# Minibinder mutations at the surface of a viral tail protein

The binder covers the largely hydrophobic N-terminal helix of a tail protein from a viral metagenome, together with neighboring arginine-bearing loops. All structures and binding outcomes here come from computation, not from experiment.

Target sequence: MKDFINAIAMLWRRQRYVSLTGSGIICKTPGYLVYAHMIGTFAETSTVAVHDGENSNEEKIVDLKAYYSGADHFVPSLPVPFQRGLYAGFGATATSFTAVIITRRE

Starting 90-residue minibinder: GLGPVYIALKDKKTGKVVWIKANSPDDDSVELAIMGKPHRYDVKSEEELEALLEKVYFKILKKYGLKPASNTEVFIASGSPEELYDLVVQ

Here is the predicted structure of the unmutated complex.
């Protein structure tokens, strides 16, 4: 039942996206992560870690890594739930991060 | 939205399957094609949405004889109906 309700609710709620240029909160409510990507800009490995919560000490659910000015993507087959919020922690020289999320409508 | 989404409700004991195609054609509605028959529901709020979908779920189980509800397995695919079929028939 829960999976049935959640799958249809995500259609009705729609997607939105949030872009960051440094570590920060993506959203403060439960929701679903549909897609994420990062971009690096330097001659070294760049990382972004995505956490279920509001800071980098909470549960990590996605690790992204880009080499040089490359990119990395998270494209799950089904949206990934997060229970408390969503936070992106930038490592090294990561330049940008974008997440596509679905949250409850106001 | 993300749609459409393809859903199967399978009775684990009998193997009976109900095939559903779900969509949200506009901001205030959900459309379910249940065994190929279209049903449209108007939905204005999160509270209405959850209550409606719970009601519809049990109405489907009752109509198609999926009993007891604890035997019902849910399969979901977003790409194609063939993807859903492969999940269910495997």
């Amino acid at each position: 039942m829960k999976d049935f309700i959640n799958a249809i609710a995500m259609l009705w709620r729609r997607q939105r996206y949030v872009s960051l240029t440094g570590s920060g909160i993506i959203c403060k409510t439960p929701g679903y992560l549909v897609y994420a990507h990062m971009i690096g800009t330097f001659a070294e490995t760049s990382t972004v870690a995505v956490h279920d919560g509001e800071n980098s000490n909470e549960e990590k659910i996605v690790d992204l890594k880009a080499y040089y000015s490359g990119a990395d993507h998270f494209v799950p087959s089904l949206p990934v739930p997060f229970q408390r919020g969503l936070y992106a922690g930038f490592g090294a020289t990561a330049t940008s991060f974008t997440a596509v999320i679905i949250t409850r409508r106001e | 939205g993300l749609g459409p989404v393809y859903i199967a409700l399978k009775d684990k004991k009998t193997g009976k399957v109900v095939w559903i195609k779900a969509n949200s054609p506009d901001d205030d509605s959900v459309e379910l094609a249940i065994m190929g028959k279209p049903h449209r529901y108007d939905v204005k709020s999160e509270e209405e949405l959850e209550a409606l979908l719970e009601k519809v779920y049990f109405k489907i189980l009752k109509k198609y004889g999926l009993k007891p509800a604890s035997n019902t397995e849910v399969f979901i695919a977003s790409g194609s109906p063939e993807e859903l079929y492969d999940l269910v028939v495997q």

Each variant is made from, and compared with, the parent sequence, meaning the best design so far. Target residues are always marked as such; all others belong to the binder.

## The binder helix and nearby loops

E54Q with F58H leaves the modelled interaction essentially unchanged, and the starting design remains the parent sequence. Both helix positions rest against target M1 before and after, suggesting that this contact needs neither the glutamate's charge nor phenylalanine specifically.

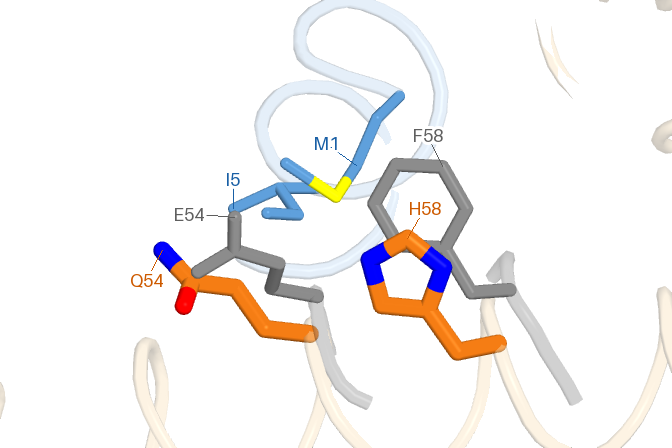
E54Q and F58H near target M1 and I5, with old side chains gray, new ones orange and target residues blue. Throughout, dashed lines are the polar contacts of just the one model drawn; only those that persist from model to model count as bonds in the text.

P25K with E54Y is disfavored by the calculation. Y54 still meets target M1, while loop position 25 loses its glancing contact with target R14. Elsewhere, despite some new contacts, hydrogen bonds from V43 to target W12 and from E46 to target R105 disappear, which may explain the decline.

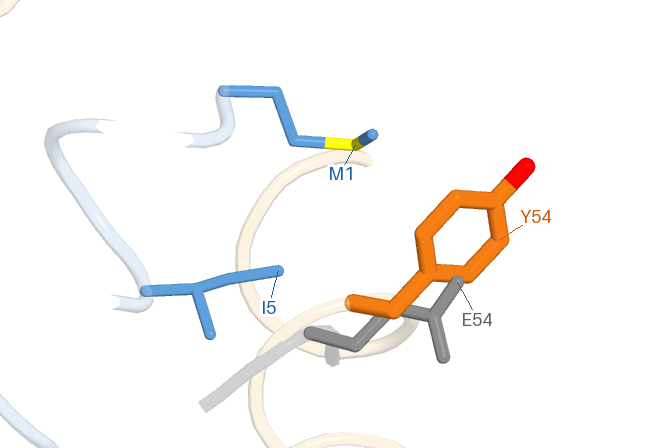
E54Y beside target M1 and I5.

Combining D28E, S29G, E47R and L49I makes the modelled interaction much weaker. In the parent sequence, D28 forms a salt bridge with target R105, and L49 lies against target A9 and W12. The variant cannot be placed reliably on the target, so the cause stays unresolved.

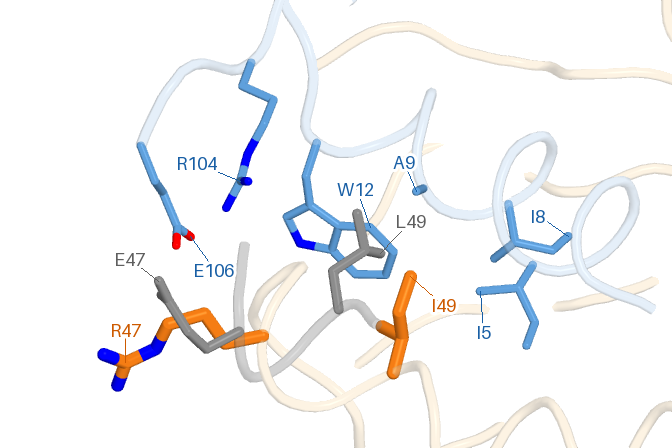
L49I and E47R with target I5, I8, A9, W12, R104 and E106.

The calculation disfavors E46Q with E54Q. Helix residue E46 forms salt bridges with target R13 and R104, whereas neutral Q46 only grazes them. Since E54Q keeps its contact with target M1 and is tolerated alongside F58H, the lost charge at 46 is the likelier cause.

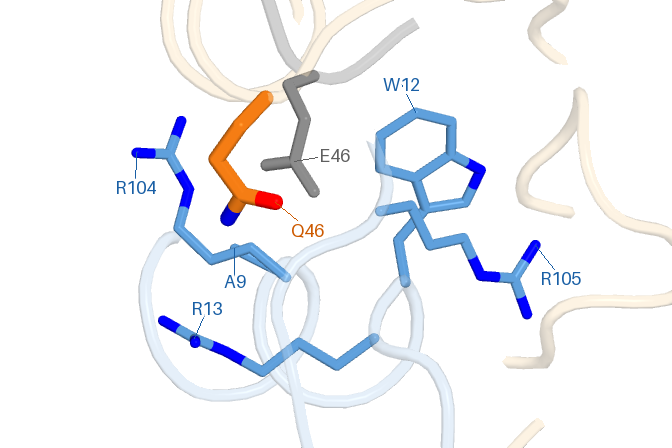
E46Q amid target A9, W12, R13, R104 and R105.

## Strands and side chains around the target helix

With L2V, D26S, V30N and I76V, the modelled interaction gets weaker. The shorter V2 loses target Q15 and I102, polar N30 leaves target I8 and W12, and V76 keeps target A7 but not D3. Loop positions 26 and 27 also release target R14, so both hydrophobic and polar losses may contribute.

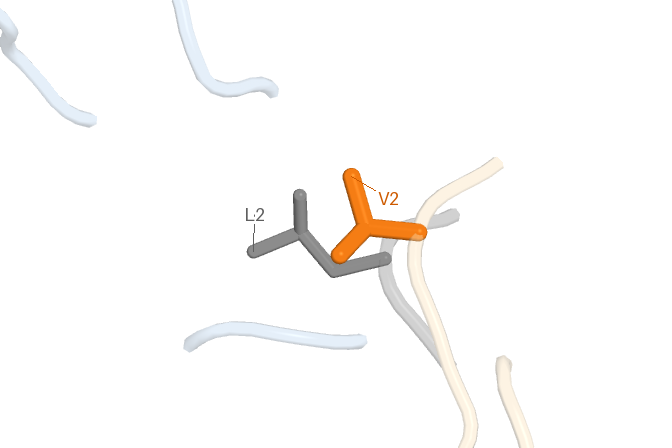
L2V, with the old binder laid onto the new pose and no target residue close enough to draw.

D28L with S78F is strongly disfavored by the calculation. Leucine cannot reproduce the salt bridge to target R105, and phenylalanine adds bulk where strand residue S78 skims target S77. Either could matter, but no dependable complex emerges.

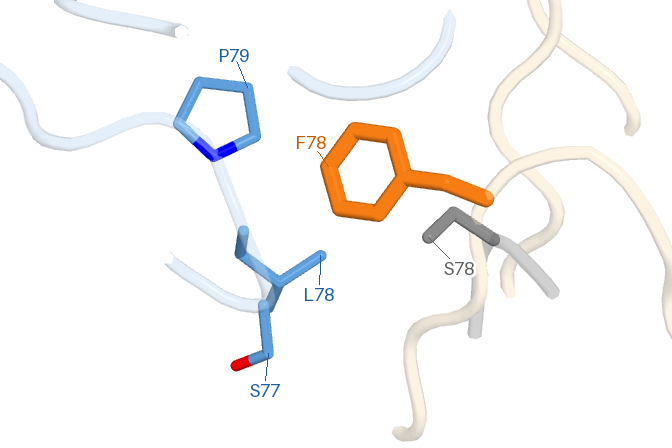
S78F laid onto the parent sequence's pose, near target S77, L78 and P79.

A22T, L53M, Y57L and F58I together weaken the modelled interaction sharply. The original residues cover target M1, F4, I5 and I8. The variant's placement is uncertain, but its replacements are mostly hydrophobic too, hinting that side-chain shape matters here.

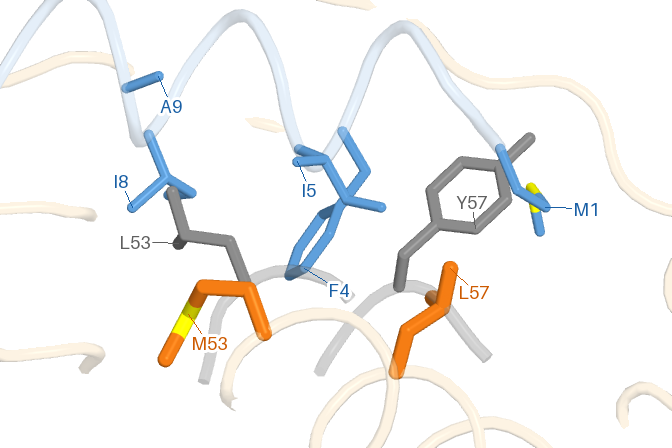
L53M and Y57L with target M1, F4, I5, I8 and A9.

V5L with I76V is favored by the calculation, and this variant becomes the parent sequence. On the first strand, the longer L5 retains target L11 and also reaches target A7. On the fifth, V76 keeps target A7 and exchanges target D3 for L78. L2 additionally gains target P79. Broader hydrophobic coverage plausibly explains the gain, although neither mutation is tested alone.

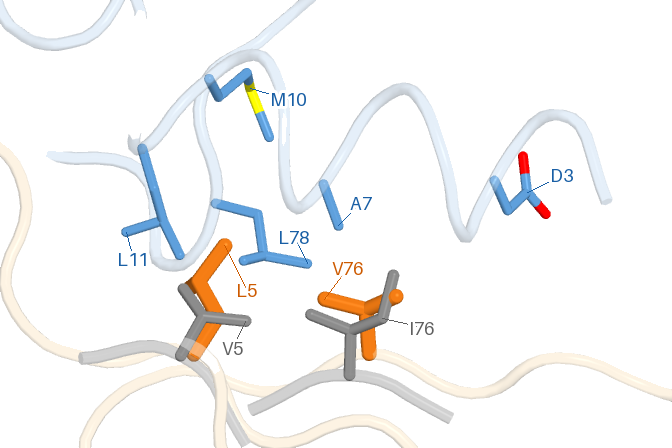
I76V and V5L with target D3, A7, M10, L11 and L78.

Adding L2I, L9V, L32A and L53F gives a much weaker modelled interaction. In the parent sequence, L2 touches target M10, L11 and P79, while L32 and L53 converge on target I8. Shrinking one of that pair and enlarging the other may spoil the fit, though no reliable structure confirms this.

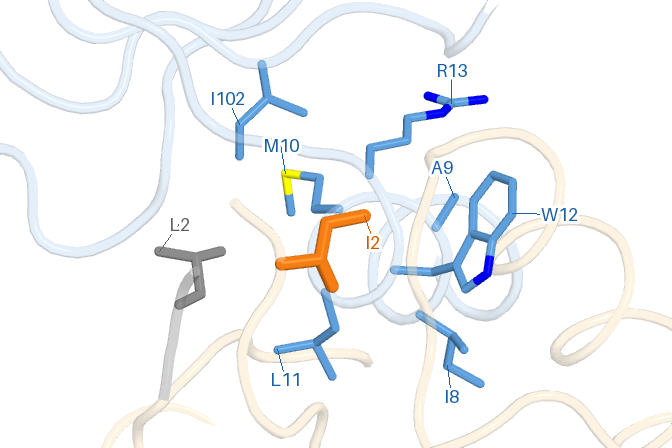
L2I laid onto the parent sequence's pose, with target I8 through R13 and I102.

## The charged edge and the adjoining hydrophobic face

The calculation heavily disfavors S29T, L32F, E46L and L53F together. Leucine at 46 cannot form the salt bridges to target R13 and R104, and two new rings might crowd target I8. Both explanations are tentative because the binder finds no well-defined position.

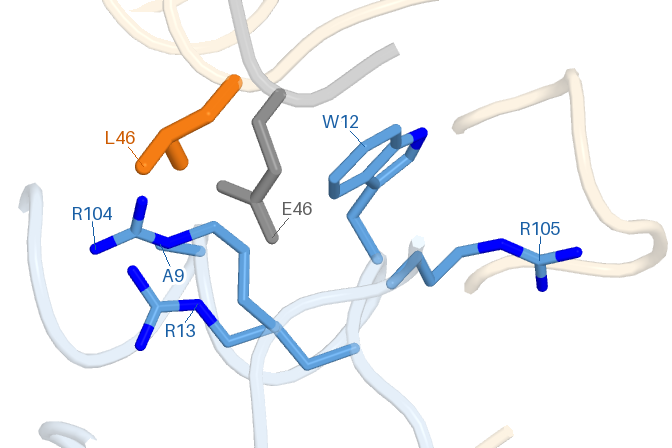
E46L with target A9, W12, R13, R104 and R105.

K44R with E54D makes no appreciable difference to the modelled interaction, and neither is carried forward. Loop position 44 only brushes target W12 with either side chain. The shorter D54 largely withdraws from target M1, suggesting that this contact contributes little.

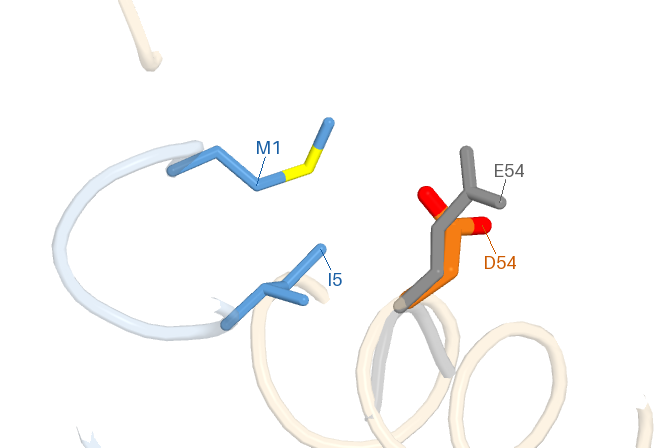
E54D beside target M1 and I5.

V30L with E46R is strongly disfavored by the calculation. L30 keeps target I8 but loses target W12. R46 gives up the salt bridges to target R13 and R104 and instead makes a backbone hydrogen bond with target E106. A positive side chain probably suits this arginine cluster poorly.

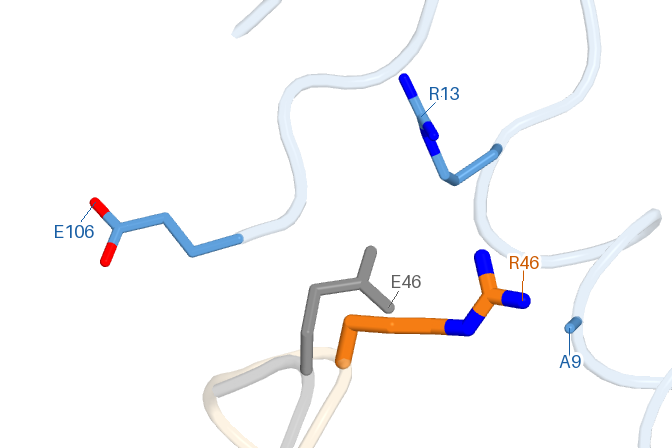
E46R near target A9, R13 and E106, with the old binder laid onto the new pose.

With L5K, S24D, S29E and A77K, the modelled interaction becomes far weaker. K5 still meets target L11 but loses target A7, D24 retreats from target L11, and V30 separates from target I8. Placing charges beside a nonpolar surface is a likely cost, since charged groups resist giving up their water.

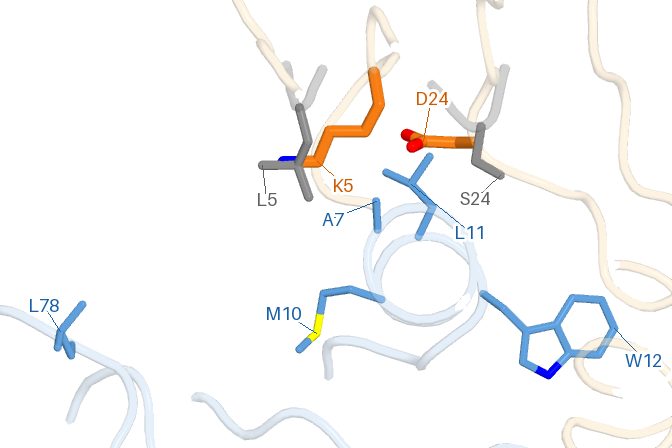
L5K and S24D with target A7, M10, L11, W12 and L78.

The set L9R, L53G, F58Y and A77V is heavily disfavored by the calculation. Glycine removes the side chain that covers target I5 and I8 and tends to destabilize helices, while R9 introduces charge near target F4. The variant's own contacts cannot be assigned with confidence.

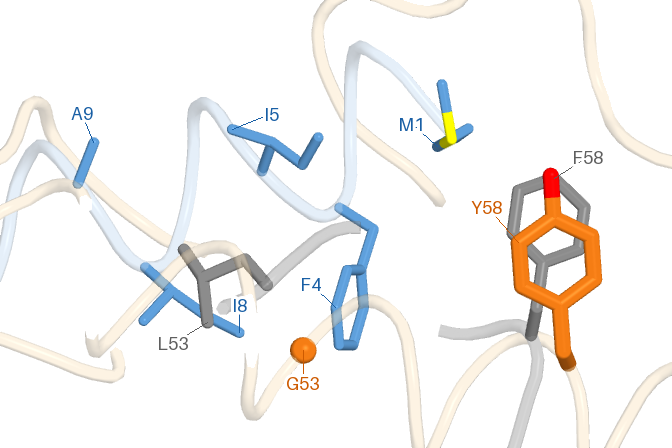
L53G and F58Y laid onto the parent sequence's pose, with target M1, F4, I5, I8 and A9.

I20M, L49G, L53F and Y57L greatly weaken the modelled interaction. The original L49, L53 and Y57 form a ridge running from target W12 to target M1, whose backbone forms a hydrogen bond with Y57. Reshaping that ridge may be why no credible binding geometry is predicted.

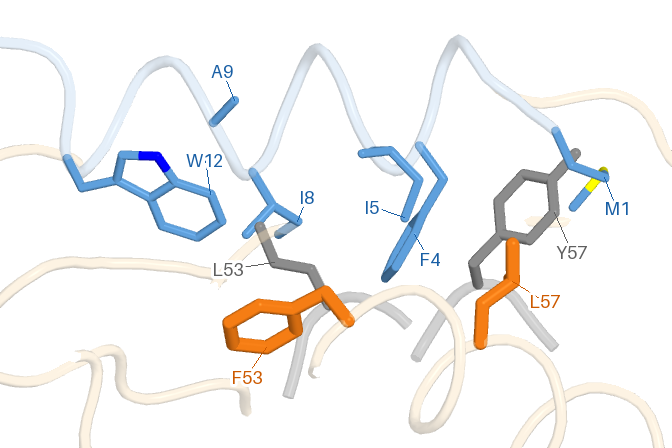
L53F and Y57L with target M1, F4, I5, I8, A9 and W12.

The calculation strongly disfavors S29I, S45W, E46W and L53M in combination. Bulkier residues replace two serines at the fringe of target W12, and the carboxylate serving target R13 and R104 is removed. Crowding and lost charge are plausible causes, but the predicted complex is too uncertain to tell.

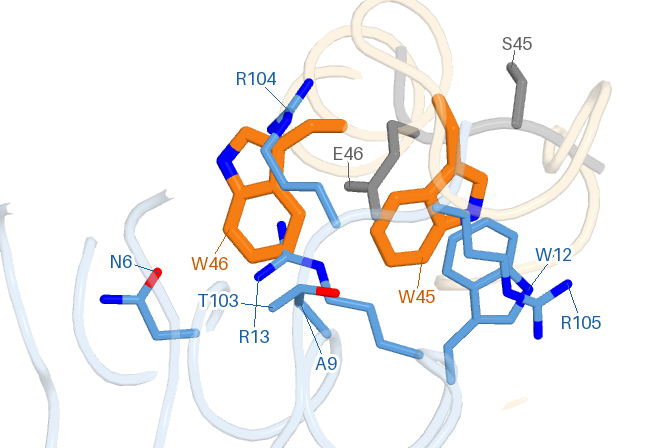
E46W and S45W laid onto the parent sequence's pose, with target residues including W12, R13, R104 and R105.

## The two ends of the target helix

With G3P, P38E, L61I and V74Y, the modelled interaction gets stronger, and all four join the parent sequence. Strand residue Y74 meets target D3 and F4 as valine does, but offers a larger aromatic surface. Position 3 remains marginal to target L11, and positions 38 and 61 make no persistent target contact.

Elsewhere, I20 gains target F4, A22 gains target I8 and D28 pairs with target R105, while some contacts lapse, including that of V76 with target A7. The tyrosine may help, as may a loop stiffened by proline, but no mutation can be credited individually.

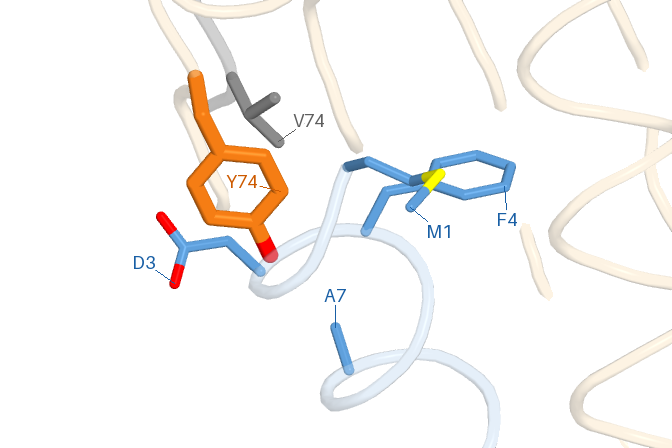
V74Y with target M1, D3, F4 and A7.

D28T, E47A, E50Q and E54D are together strongly disfavored by the calculation. They remove three negative charges, including the partners of target R105 (D28) and target R104 (E50). No trustworthy pose results, but the earlier tolerance of E54D points toward the lost charges.

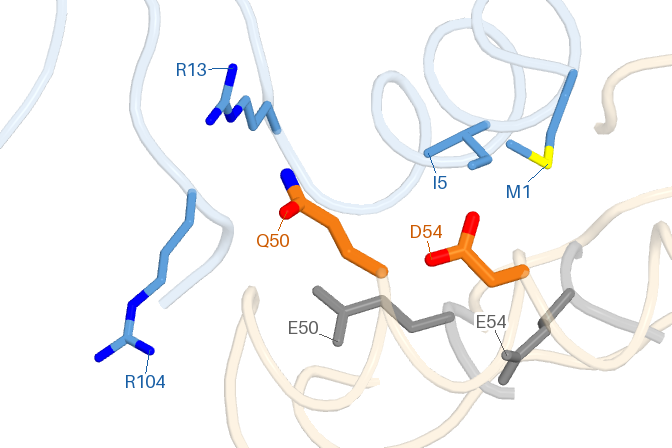
E54D and E50Q with target M1, I5, R13 and R104.

E50R with Y74V leaves the modelled interaction much weaker. R50 touches target I5 and hydrogen-bonds to target N6, but loses the bridge to target R104 and sits near the like charge of target R13. V74 still contacts target D3 and F4. Charge reversal seems the larger problem, although the reversion may contribute.

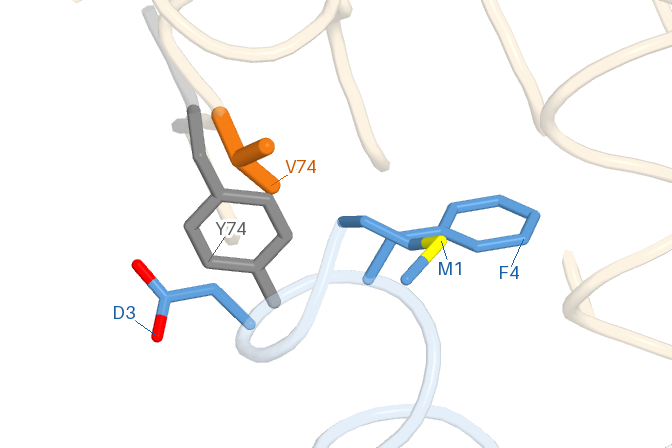
Y74V near target M1, D3 and F4, with the old binder laid onto the new pose.

## The interface as a whole

The best design carries G3P, V5L, P38E, L61I, V74Y and I76V. Its interface is confidently predicted, and the calculation favors it greatly over the start.

Final sequence: GLPPLYIALKDKKTGKVVWIKANSPDDDSVELAIMGKEHRYDVKSEEELEALLEKVYFKIIKKYGLKPASNTEYFVASGSPEELYDLVVQ

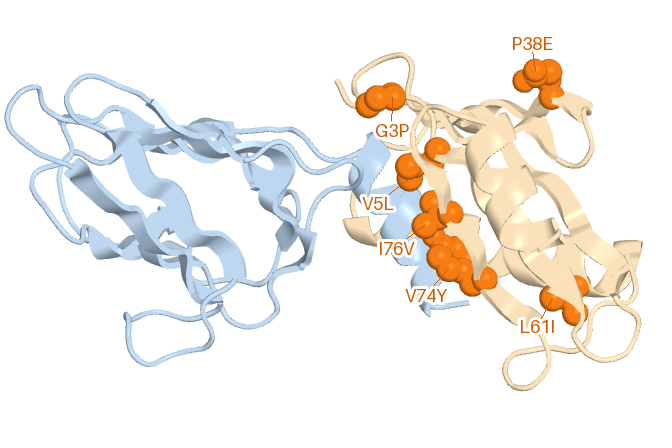
The final complex, with the target pale blue, the binder pale orange and side chains that differ from the start as orange spheres.

The predictions favor a closely fitted hydrophobic face along the target helix. L49, L53 and Y57 supply one side, and strand residues I7, V30 and L32 gather around target I8. L2 and L5 extend coverage over target L11. Leucine at 5, tyrosine at 74 and valine at 76 are favored in the combinations tested, while position 54 tolerates glutamine or aspartate.

They also favor an acidic rim: D27 facing target R14, D28 facing target R105, E46 facing target R13 and R104, and E50 facing target R104. Although the evidence comes from combined mutations, it argues against neutralizing or reversing these charges, adding polar or charged groups to the hydrophobic face, and reshaping its central leucines.